Design review of a minibinder against a YwqK family antitoxin

The binder covered a patch of strands and loops on a YwqK family antitoxin from a Pseudomonadota toxin-antitoxin system, where nonpolar and aromatic side chains lay among glutamates and arginines. All complex structures, and the binding effects judged from them, were computed rather than measured.

Target sequence: MVPAALAFAVCSSRAVGLTTHSIRTRFAGRLNSGVRPLMADLNIAEIPYESGVVRFRYSRCLSADGSRWVRHGLFCAYHEDGSLASEGIYEQGQEHGFWRDYHPNGQLAADGQYTHGTETGIWRYWSEAGVPELLDGA

Starting binder, 91 residues: MSLSREEKINIVKEAIKELGVSVEDPGNVSIAYYPDSDKTIASNIQPNGKVKMVSLDMDKEDLKELAEENGGTLDVDGFDHPIDLSFLKEQ

Structure prediction before any mutation:
Amino acid sequence: MVPAALAFAVCSSRAVGLTTHSIRTRFAGRLNSGVRPLMADLNIAEIPYESGVVRFRYSRCLSADGSRWVRHGLFCAYHEDGSLASEGIYEQGQEHGFWRDYHPNGQLAADGQYTHGTETGIWRYWSEAGVPELLDGA
Amino acid sequence: MSLSREEKINIVKEAIKELGVSVEDPGNVSIAYYPDSDKTIASNIQPNGKVKMVSLDMDKEDLKELAEENGGTLDVDGFDHPIDLSFLKEQ
């Protein structure tokens, strides 16, 4: 199972306020003598654009009945120029917690929260110039 | 006419071989549909960041069926989940 802080470090060198120094060795200690293979618990999917640039990178786990993969943990999406486009967390196939979207120039485009796939609270939006925008695009 | 399950599996196996990957250990091969070009492509993202790609002779509907049989899903953008290729080890 990939901790969220480690997954954020993989998506962007500047997206996580935590250093990899403080969490790197603790993942080895969480891998116990259980019978499960490490790779089954720590599965990263990567899907490229047709150009070959990575478009999506995310953690996945098996569903409760073991029959299919579901998104669980960090999700990253990238623009075709390789810059971060979106970051957030899935829980059992649904968006959950804090989510951010970015314009190709690196400016924050949107942020807000999901609760199990449903937008909750206030979502904020900005233009490529960093100017706040109205919620309904007016 | 849709492809049979055996035909889809053979198309995937041949693509994995063309990527230079072992069919018995497909590793990081992913298969996705690209709506803009209407292509189904198998990809291998190598550790050095290079990506090798092979086009599959498989339309969106065939890929969707294969994905549903093997733990993947597609949506209108074709990238919901890559197919889990572990079924190739059990064949």
């Amino acid at each position: 199972m990939v901790p969220a802080a480690l997954a954020f470090a993989v998506c962007s060198s500047r997206a996580v306020g935590l250093t990899t120094h403080s969490i790197r060795t603790r993942f080895a200690g969480r891998l116990n003598s259980g019978v499960r293979p490490l790779m089954a618990d720590l599965n990263i999917a990567e899907i490229p654009y047709e150009s070959g640039v990575v478009r999506f990178r995310y953690s996945r786990c098996l569903s409760a009945d073991g029959s299919r993969w579901v998104r669980h943990g960090l999700f990253c999406a990238y623009h075709e120029d390789g810059s971060l486009a979106s970051e957030g967390i899935y829980e059992q196939g649904q968006e959950h917690g804090f989510w951010r979207d970015y314009h190709p120039n690196g400016q924050l485009a949107a942020d807000g929260q999901y609760t199990h796939g449903t937008e909750t609270g206030i979502w904020r939006y900005w233009s490529e110039a960093g100017v706040p925008e109205l919620l309904d695009g007016a | 006419m849709s492809l049979s399950r055996e035909e889809k599996i053979n198309i995937v196996k041949e693509a994995i071989k063309e990527l230079g990957v072992s069919v018995e250990d497909p590793g990081n091969v992913s298969i996705a549909y690209y709506p803009d070009s209407d292509k189904t492509i198998a990809s291998n993202i190598q550790p050095n960041g290079k990506v090798k790609m092979v086009s599959l002779d498989m339309d969106k509907e065939d890929l969707k069926e294969l994905a549903e049989e093997n733990g993947g899903t597609l949506d209108v953008d074709g990238f919901d989940h890559p197919i889990d290729l572990s079924f190739l080890k059990e064949q």

Each mutant was made from, and compared with, the best design at that point, called the parent sequence.

1. The mutant carrying A32R, M53E and D84E was predicted to associate far less readily than the parent sequence. Binder Ala32 had grazed target Ile47, Met53 had rested on target Pro48 and Glu50, and Asp84 on target Trp69. No reliable pose remained. Repulsion between the new Glu53 and target Glu50 was one possible cause.

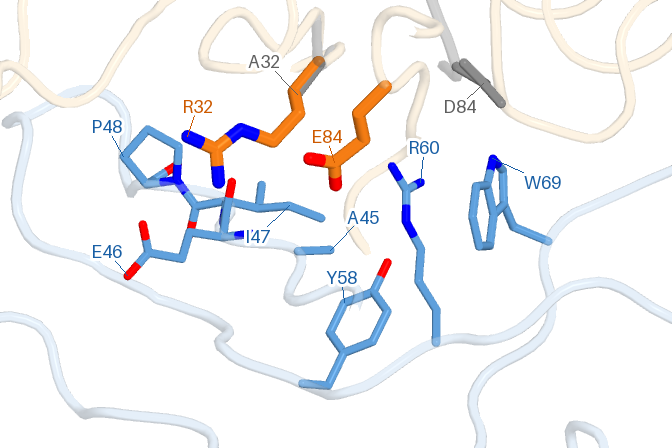
D84E and A32R near target Ile47, Tyr58 and Trp69, with old side chains gray, new ones orange and target residues blue. The close-ups each come from a single predicted structure, whose polar contacts are dashed; the text follows the consensus of the predictions, so the two can differ.

2. Engineered into the parent sequence, S37Y greatly loosened predicted binding. Ser37, in a binder loop, had hydrogen-bonded to target Glu50. The mutant could not be placed reliably, perhaps because tyrosine held its hydroxyl too far out to keep that bond.

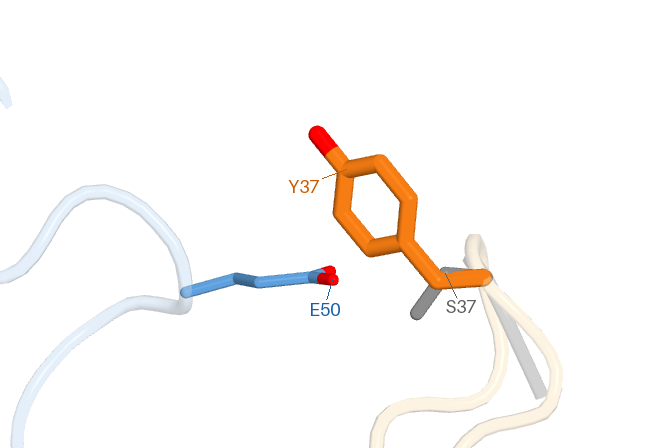
S37Y beside target Glu50.

3. Y34T left the parent sequence the better predicted binder by far. Tyr34, on the binder's first strand, had hydrogen-bonded to the backbone of target Pro48 and lain against Pro48, Tyr49 and Glu50. Threonine probably lacked the reach for either role, and no clear complex emerged.

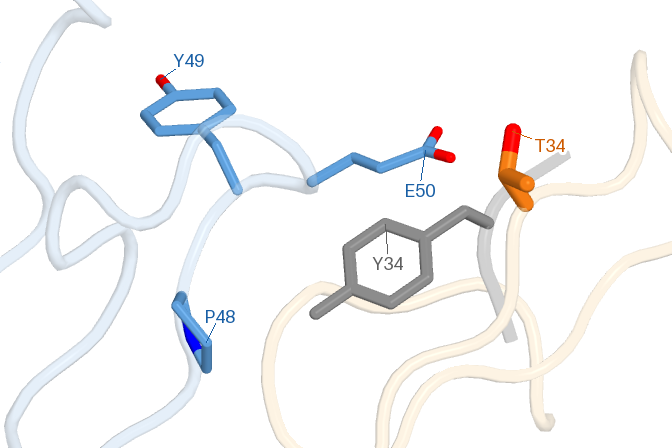
Y34T with target Pro48, Tyr49 and Glu50.

4. With S37A, I45S and P82I applied, modelled binding was sharply reduced. Binder Ser37 had bonded to target Glu50, Ile45 had covered target Glu46 and Pro48, and Pro82 had met target Ile47 and Tyr58. The pose became uncertain, and the loss of a hydroxyl or of nonpolar packing could have contributed.

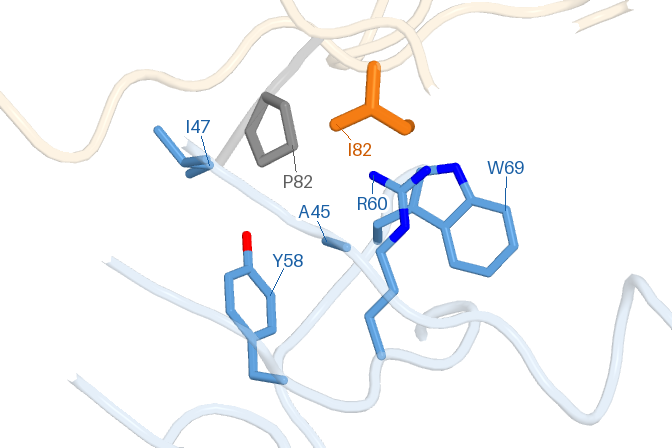
P82I near target Ile47 and Tyr58.

5. The mutant with S43A, V51A and F79L was predicted to bind far worse. Binder Ser43 had touched target Pro48, Val51 target Gly52, and Phe79 target Arg55 and Phe56. All three strand residues shrank, possibly leaving too little contact to define a pose.

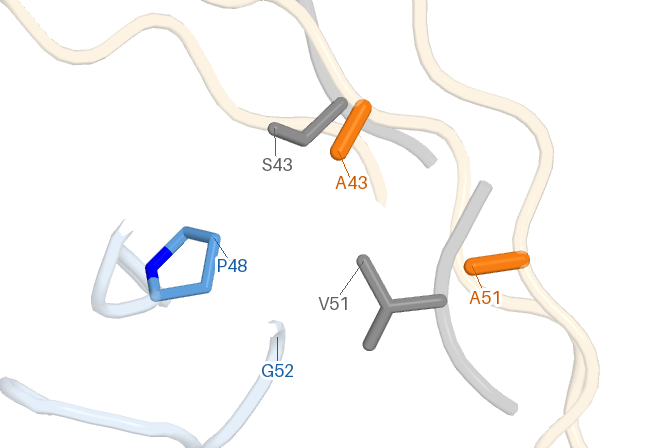
V51A and S43A near target Pro48 and Gly52.

6. The S43K mutant was expected to associate much less readily and had no dependable pose. Ser43, on the binder's second strand, had sat against target Pro48, where a long, charged lysine probably did not fit.

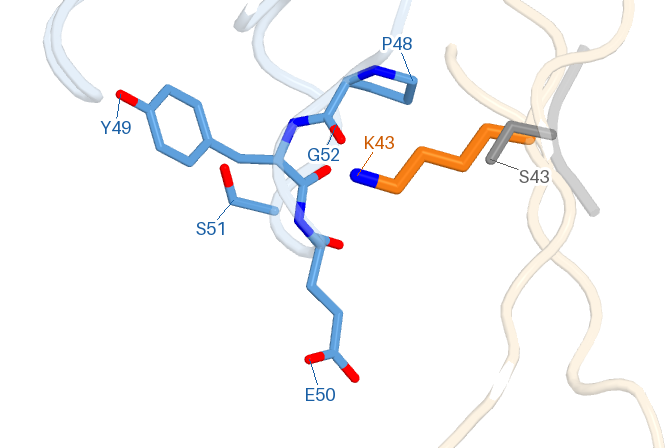
S43K beside target Pro48 through Gly52.

7. Introduced into the parent sequence, Y34L severely weakened computed binding and left the complex unresolved. Leucine was hydrophobic but could not reproduce the tyrosine's bond to the backbone of target Pro48. Together with Y34T, this suggested a need for the ring, its distant hydroxyl, or both.

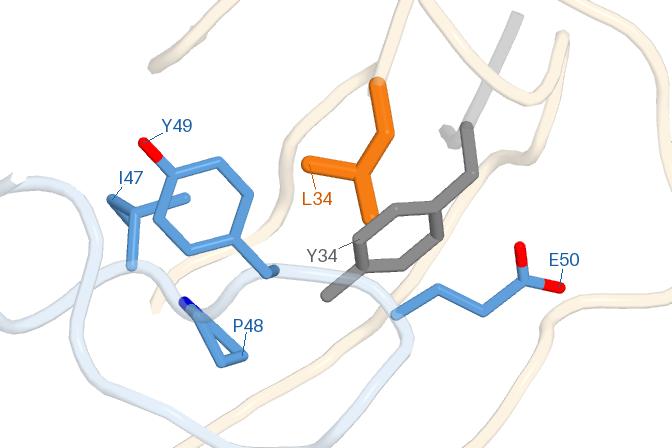
Y34L beside target Ile47 through Glu50.

8. Against S43A, V51I and D80N together, the parent sequence remained much the better predicted binder. Binder Ser43 and Val51 had contacted target Pro48 and Gly52 respectively, and the backbone of binder Asp80 had hydrogen-bonded to target Arg71. These contacts did not reveal why such mild replacements left no credible pose.

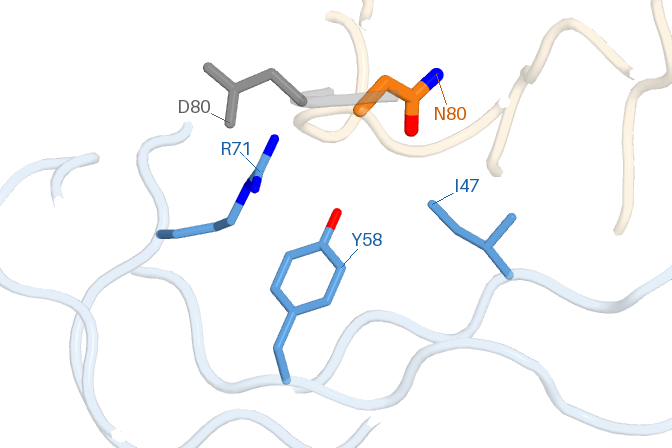
D80N near target Ile47, Tyr58 and Arg71.

9. With T73V, D75E and D80V applied, predicted binding was enhanced, and this mutant became the parent sequence. The binder shifted, and its fourth-strand Val73 brushed target Arg68 and Trp69, where threonine had made no lasting contact. Binder position 75 stayed out of contact, while fifth-strand Val80 lost the bond to target Arg71. No single replacement could be credited.

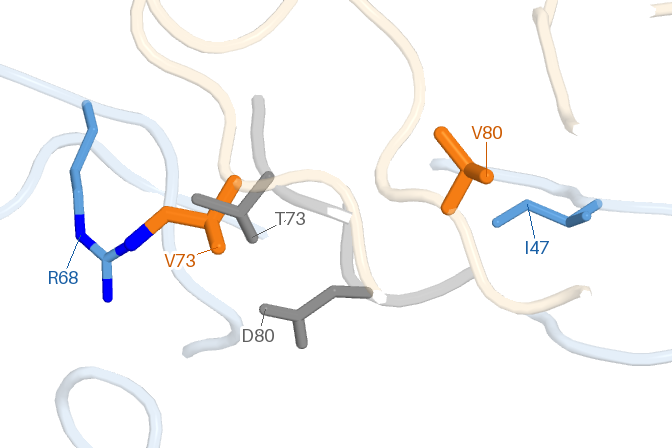
D80V and T73V near target Ile47 and Arg68.

10. The N44H mutant was predicted to bind about as well and was not kept. Neither side chain at this position on the binder's second strand made steady target contact, which probably explained the tolerance.

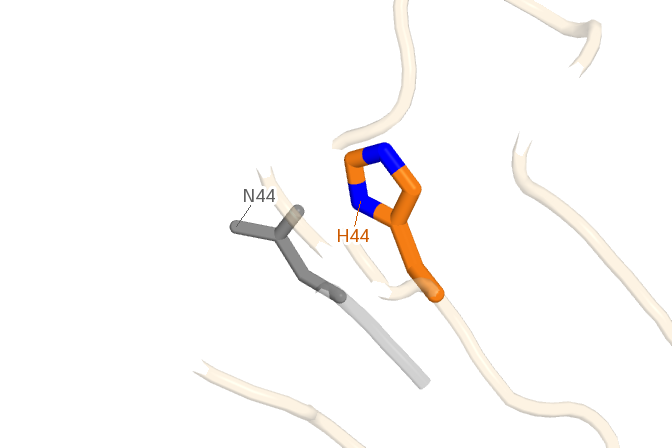
N44H, with no target residue close enough to draw.

11. The M53R mutant was modelled as associating far less readily, without a settled pose. Met53, on the binder's third strand, had lain across target Pro48 and Glu50. Although arginine could pair with glutamate, this site appeared to prefer methionine's flexible, nonpolar chain.

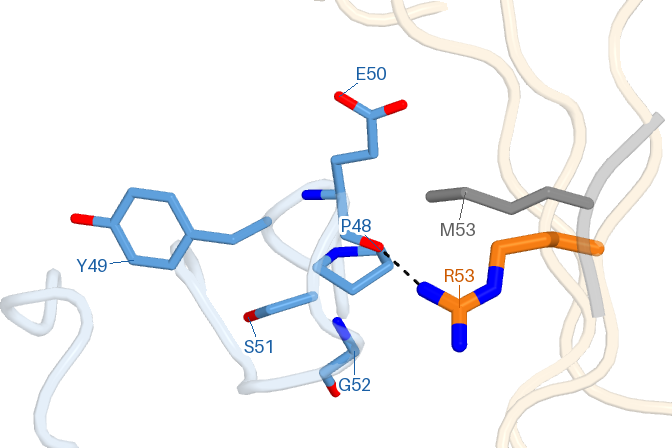
M53R beside target Pro48 through Gly52.

12. Built into the parent sequence, P47L roughly preserved predicted binding and was not carried forward. The binder's loop proline had rested on target Thr19. In a shifted pose, leucine only skimmed target Gly17 through His21, apparently an even trade.

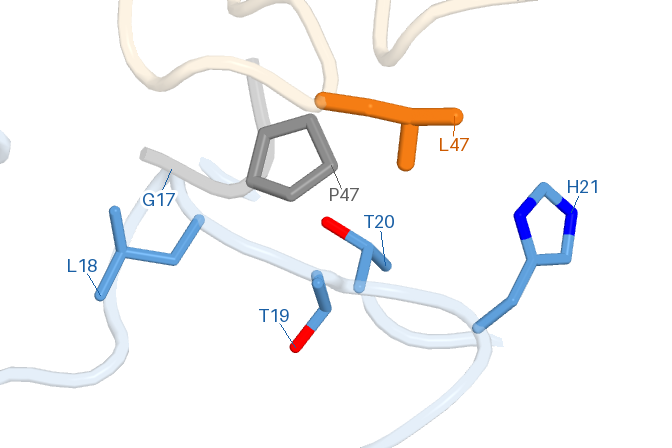
P47L beside target Gly17 through His21.

13. Combining N28F, S43G and P82Q left the parent sequence far ahead in predicted binding. Binder Asn28 had hydrogen-bonded to target Glu46, Ser43 had met target Pro48, and Pro82 had by then moved against target Ala45. Phenylalanine could not keep that bond, one of several possible reasons why no firm pose emerged.

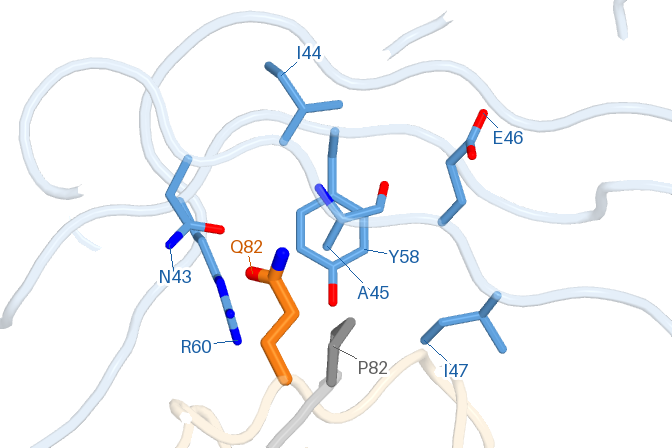
P82Q near target Ala45, Ile47 and Tyr58.

14. With Y34P, M53S and H81D applied, computed binding fell steeply and the pose was indeterminate. Binder Tyr34 and Met53 had both covered target Pro48 and Glu50, whereas binder His81 had no steady contact in this parent. Lost packing was a likely cause, and proline may also have disturbed the strand.

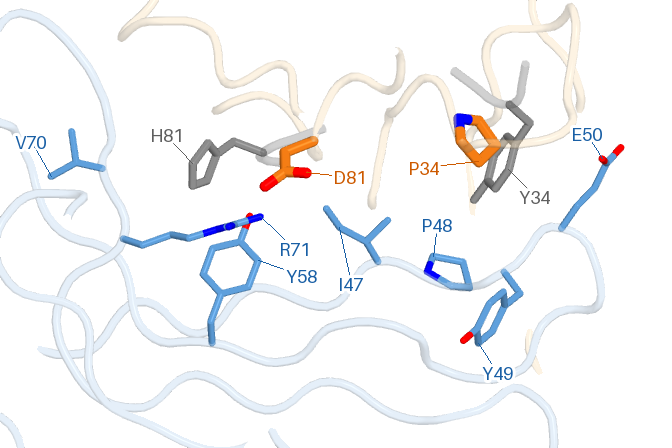
Y34P and H81D near target Pro48, Tyr49, Glu50 and Arg71.

15. The mutant with S37R, I41L and I45T was predicted to bind much worse and could not be positioned reliably. Binder Ser37 and Ile41 had engaged target Glu50, and Ile45 target Glu46 and Pro48. Arginine's bulk or threonine's polarity may have outweighed any new charge attraction.

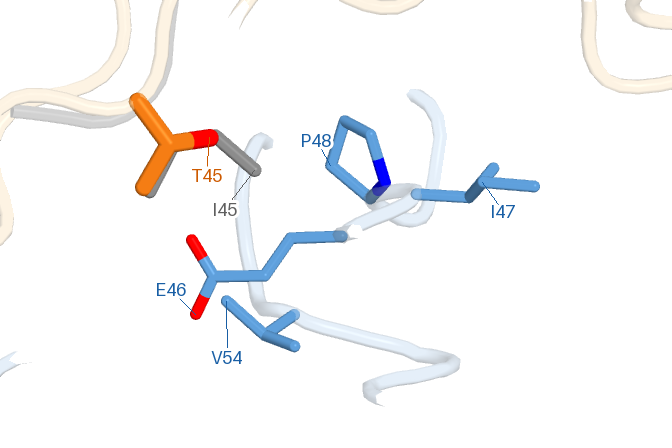
I45T near target Glu46, Pro48 and Val54.

16. The mutant bearing Y34D, M53S and H81F was expected to associate far less readily, and no convincing complex formed. Binder position 81 had no steady contact to lose. Shortening binder Tyr34 and Met53 probably uncovered target Pro48, and the new aspartate may have repelled target Glu50.

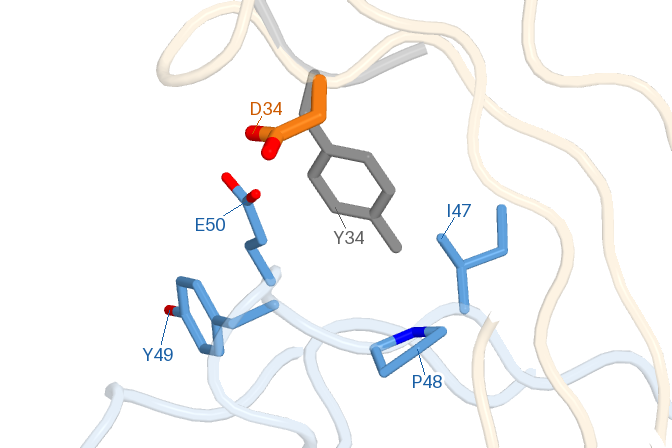
Y34D beside target Ile47 through Glu50.

17. Engineered into the parent sequence, V23P greatly tightened predicted binding and was carried forward. Neither residue at this binder loop position made steady target contact, but the pose shifted and binder Val80 came to rest on target Arg60. Proline may have acted indirectly by stiffening the loop, though the contacts did not establish this.

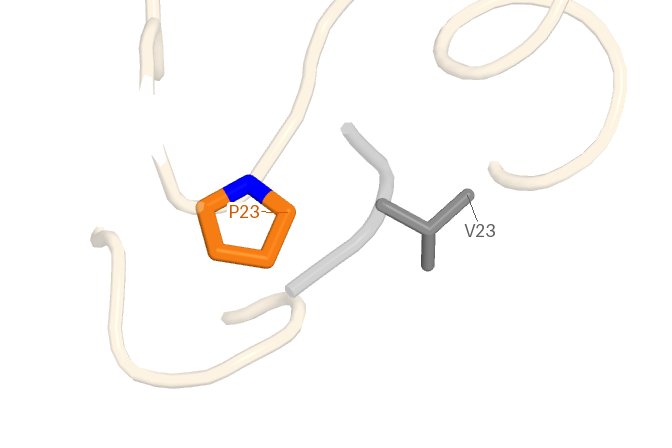
V23P, with no target residue close enough to draw.

18. N28G, S37A and I45A together left the parent sequence much the stronger predicted binder. Binder Asn28 had hydrogen-bonded to target Glu46 and the backbone of target Leu18, Ser37 had bonded to target Glu50, and Ile45 had covered target Glu46 and Pro48. Trimming all three presumably removed these interactions, and no trustworthy pose remained.

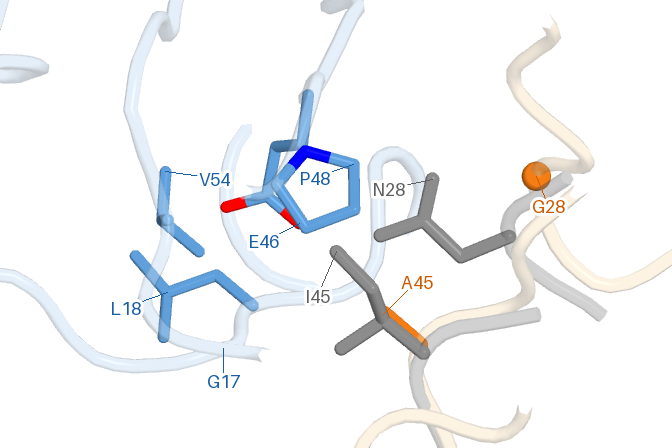
I45A and N28G near target Leu18, Glu46 and Pro48.

The best design carried V23P, T73V, D75E and D80V. It had a confidently modelled interface and was predicted to bind far better than the starting binder.

Final sequence: MSLSREEKINIVKEAIKELGVSPEDPGNVSIAYYPDSDKTIASNIQPNGKVKMVSLDMDKEDLKELAEENGGVLEVDGFVHPIDLSFLKEQ

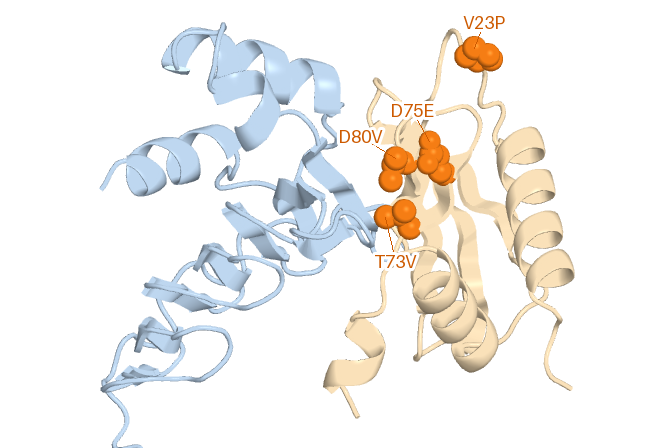
The final complex, with the target pale blue, the binder pale orange and side chains that differ from the start as orange spheres.

The predictions favored a binder that closely covered target Pro48, Tyr49 and Glu50. Single replacements supported keeping four binder residues there: Tyr34 for its ring and hydrogen bond, Ser37 as a small partner for target Glu50, compact Ser43 against target Pro48, and nonpolar Met53. Polar Asn28, aliphatic Ile41, Ile45 and Val51, and Pro82 also lined the binder's interface, but were only changed in combinations, so their individual needs remained uncertain.

Elsewhere, the predictions favored proline at binder position 23 and the combination of Val73, Glu75 and Val80. In the final model both valines lay against target Trp69, and Val80 also met target Arg60 through packing and a backbone hydrogen bond. Binder Gly71 bonded backbone to backbone with target Trp69, and binder Glu90 formed a salt bridge with target Arg55, though neither position was varied. The changes to avoid in the binder, according to the predictions, were shortening Tyr34, adding bulk at Ser37 or Ser43, and placing a charge at Met53, even one opposite to that of target Glu50.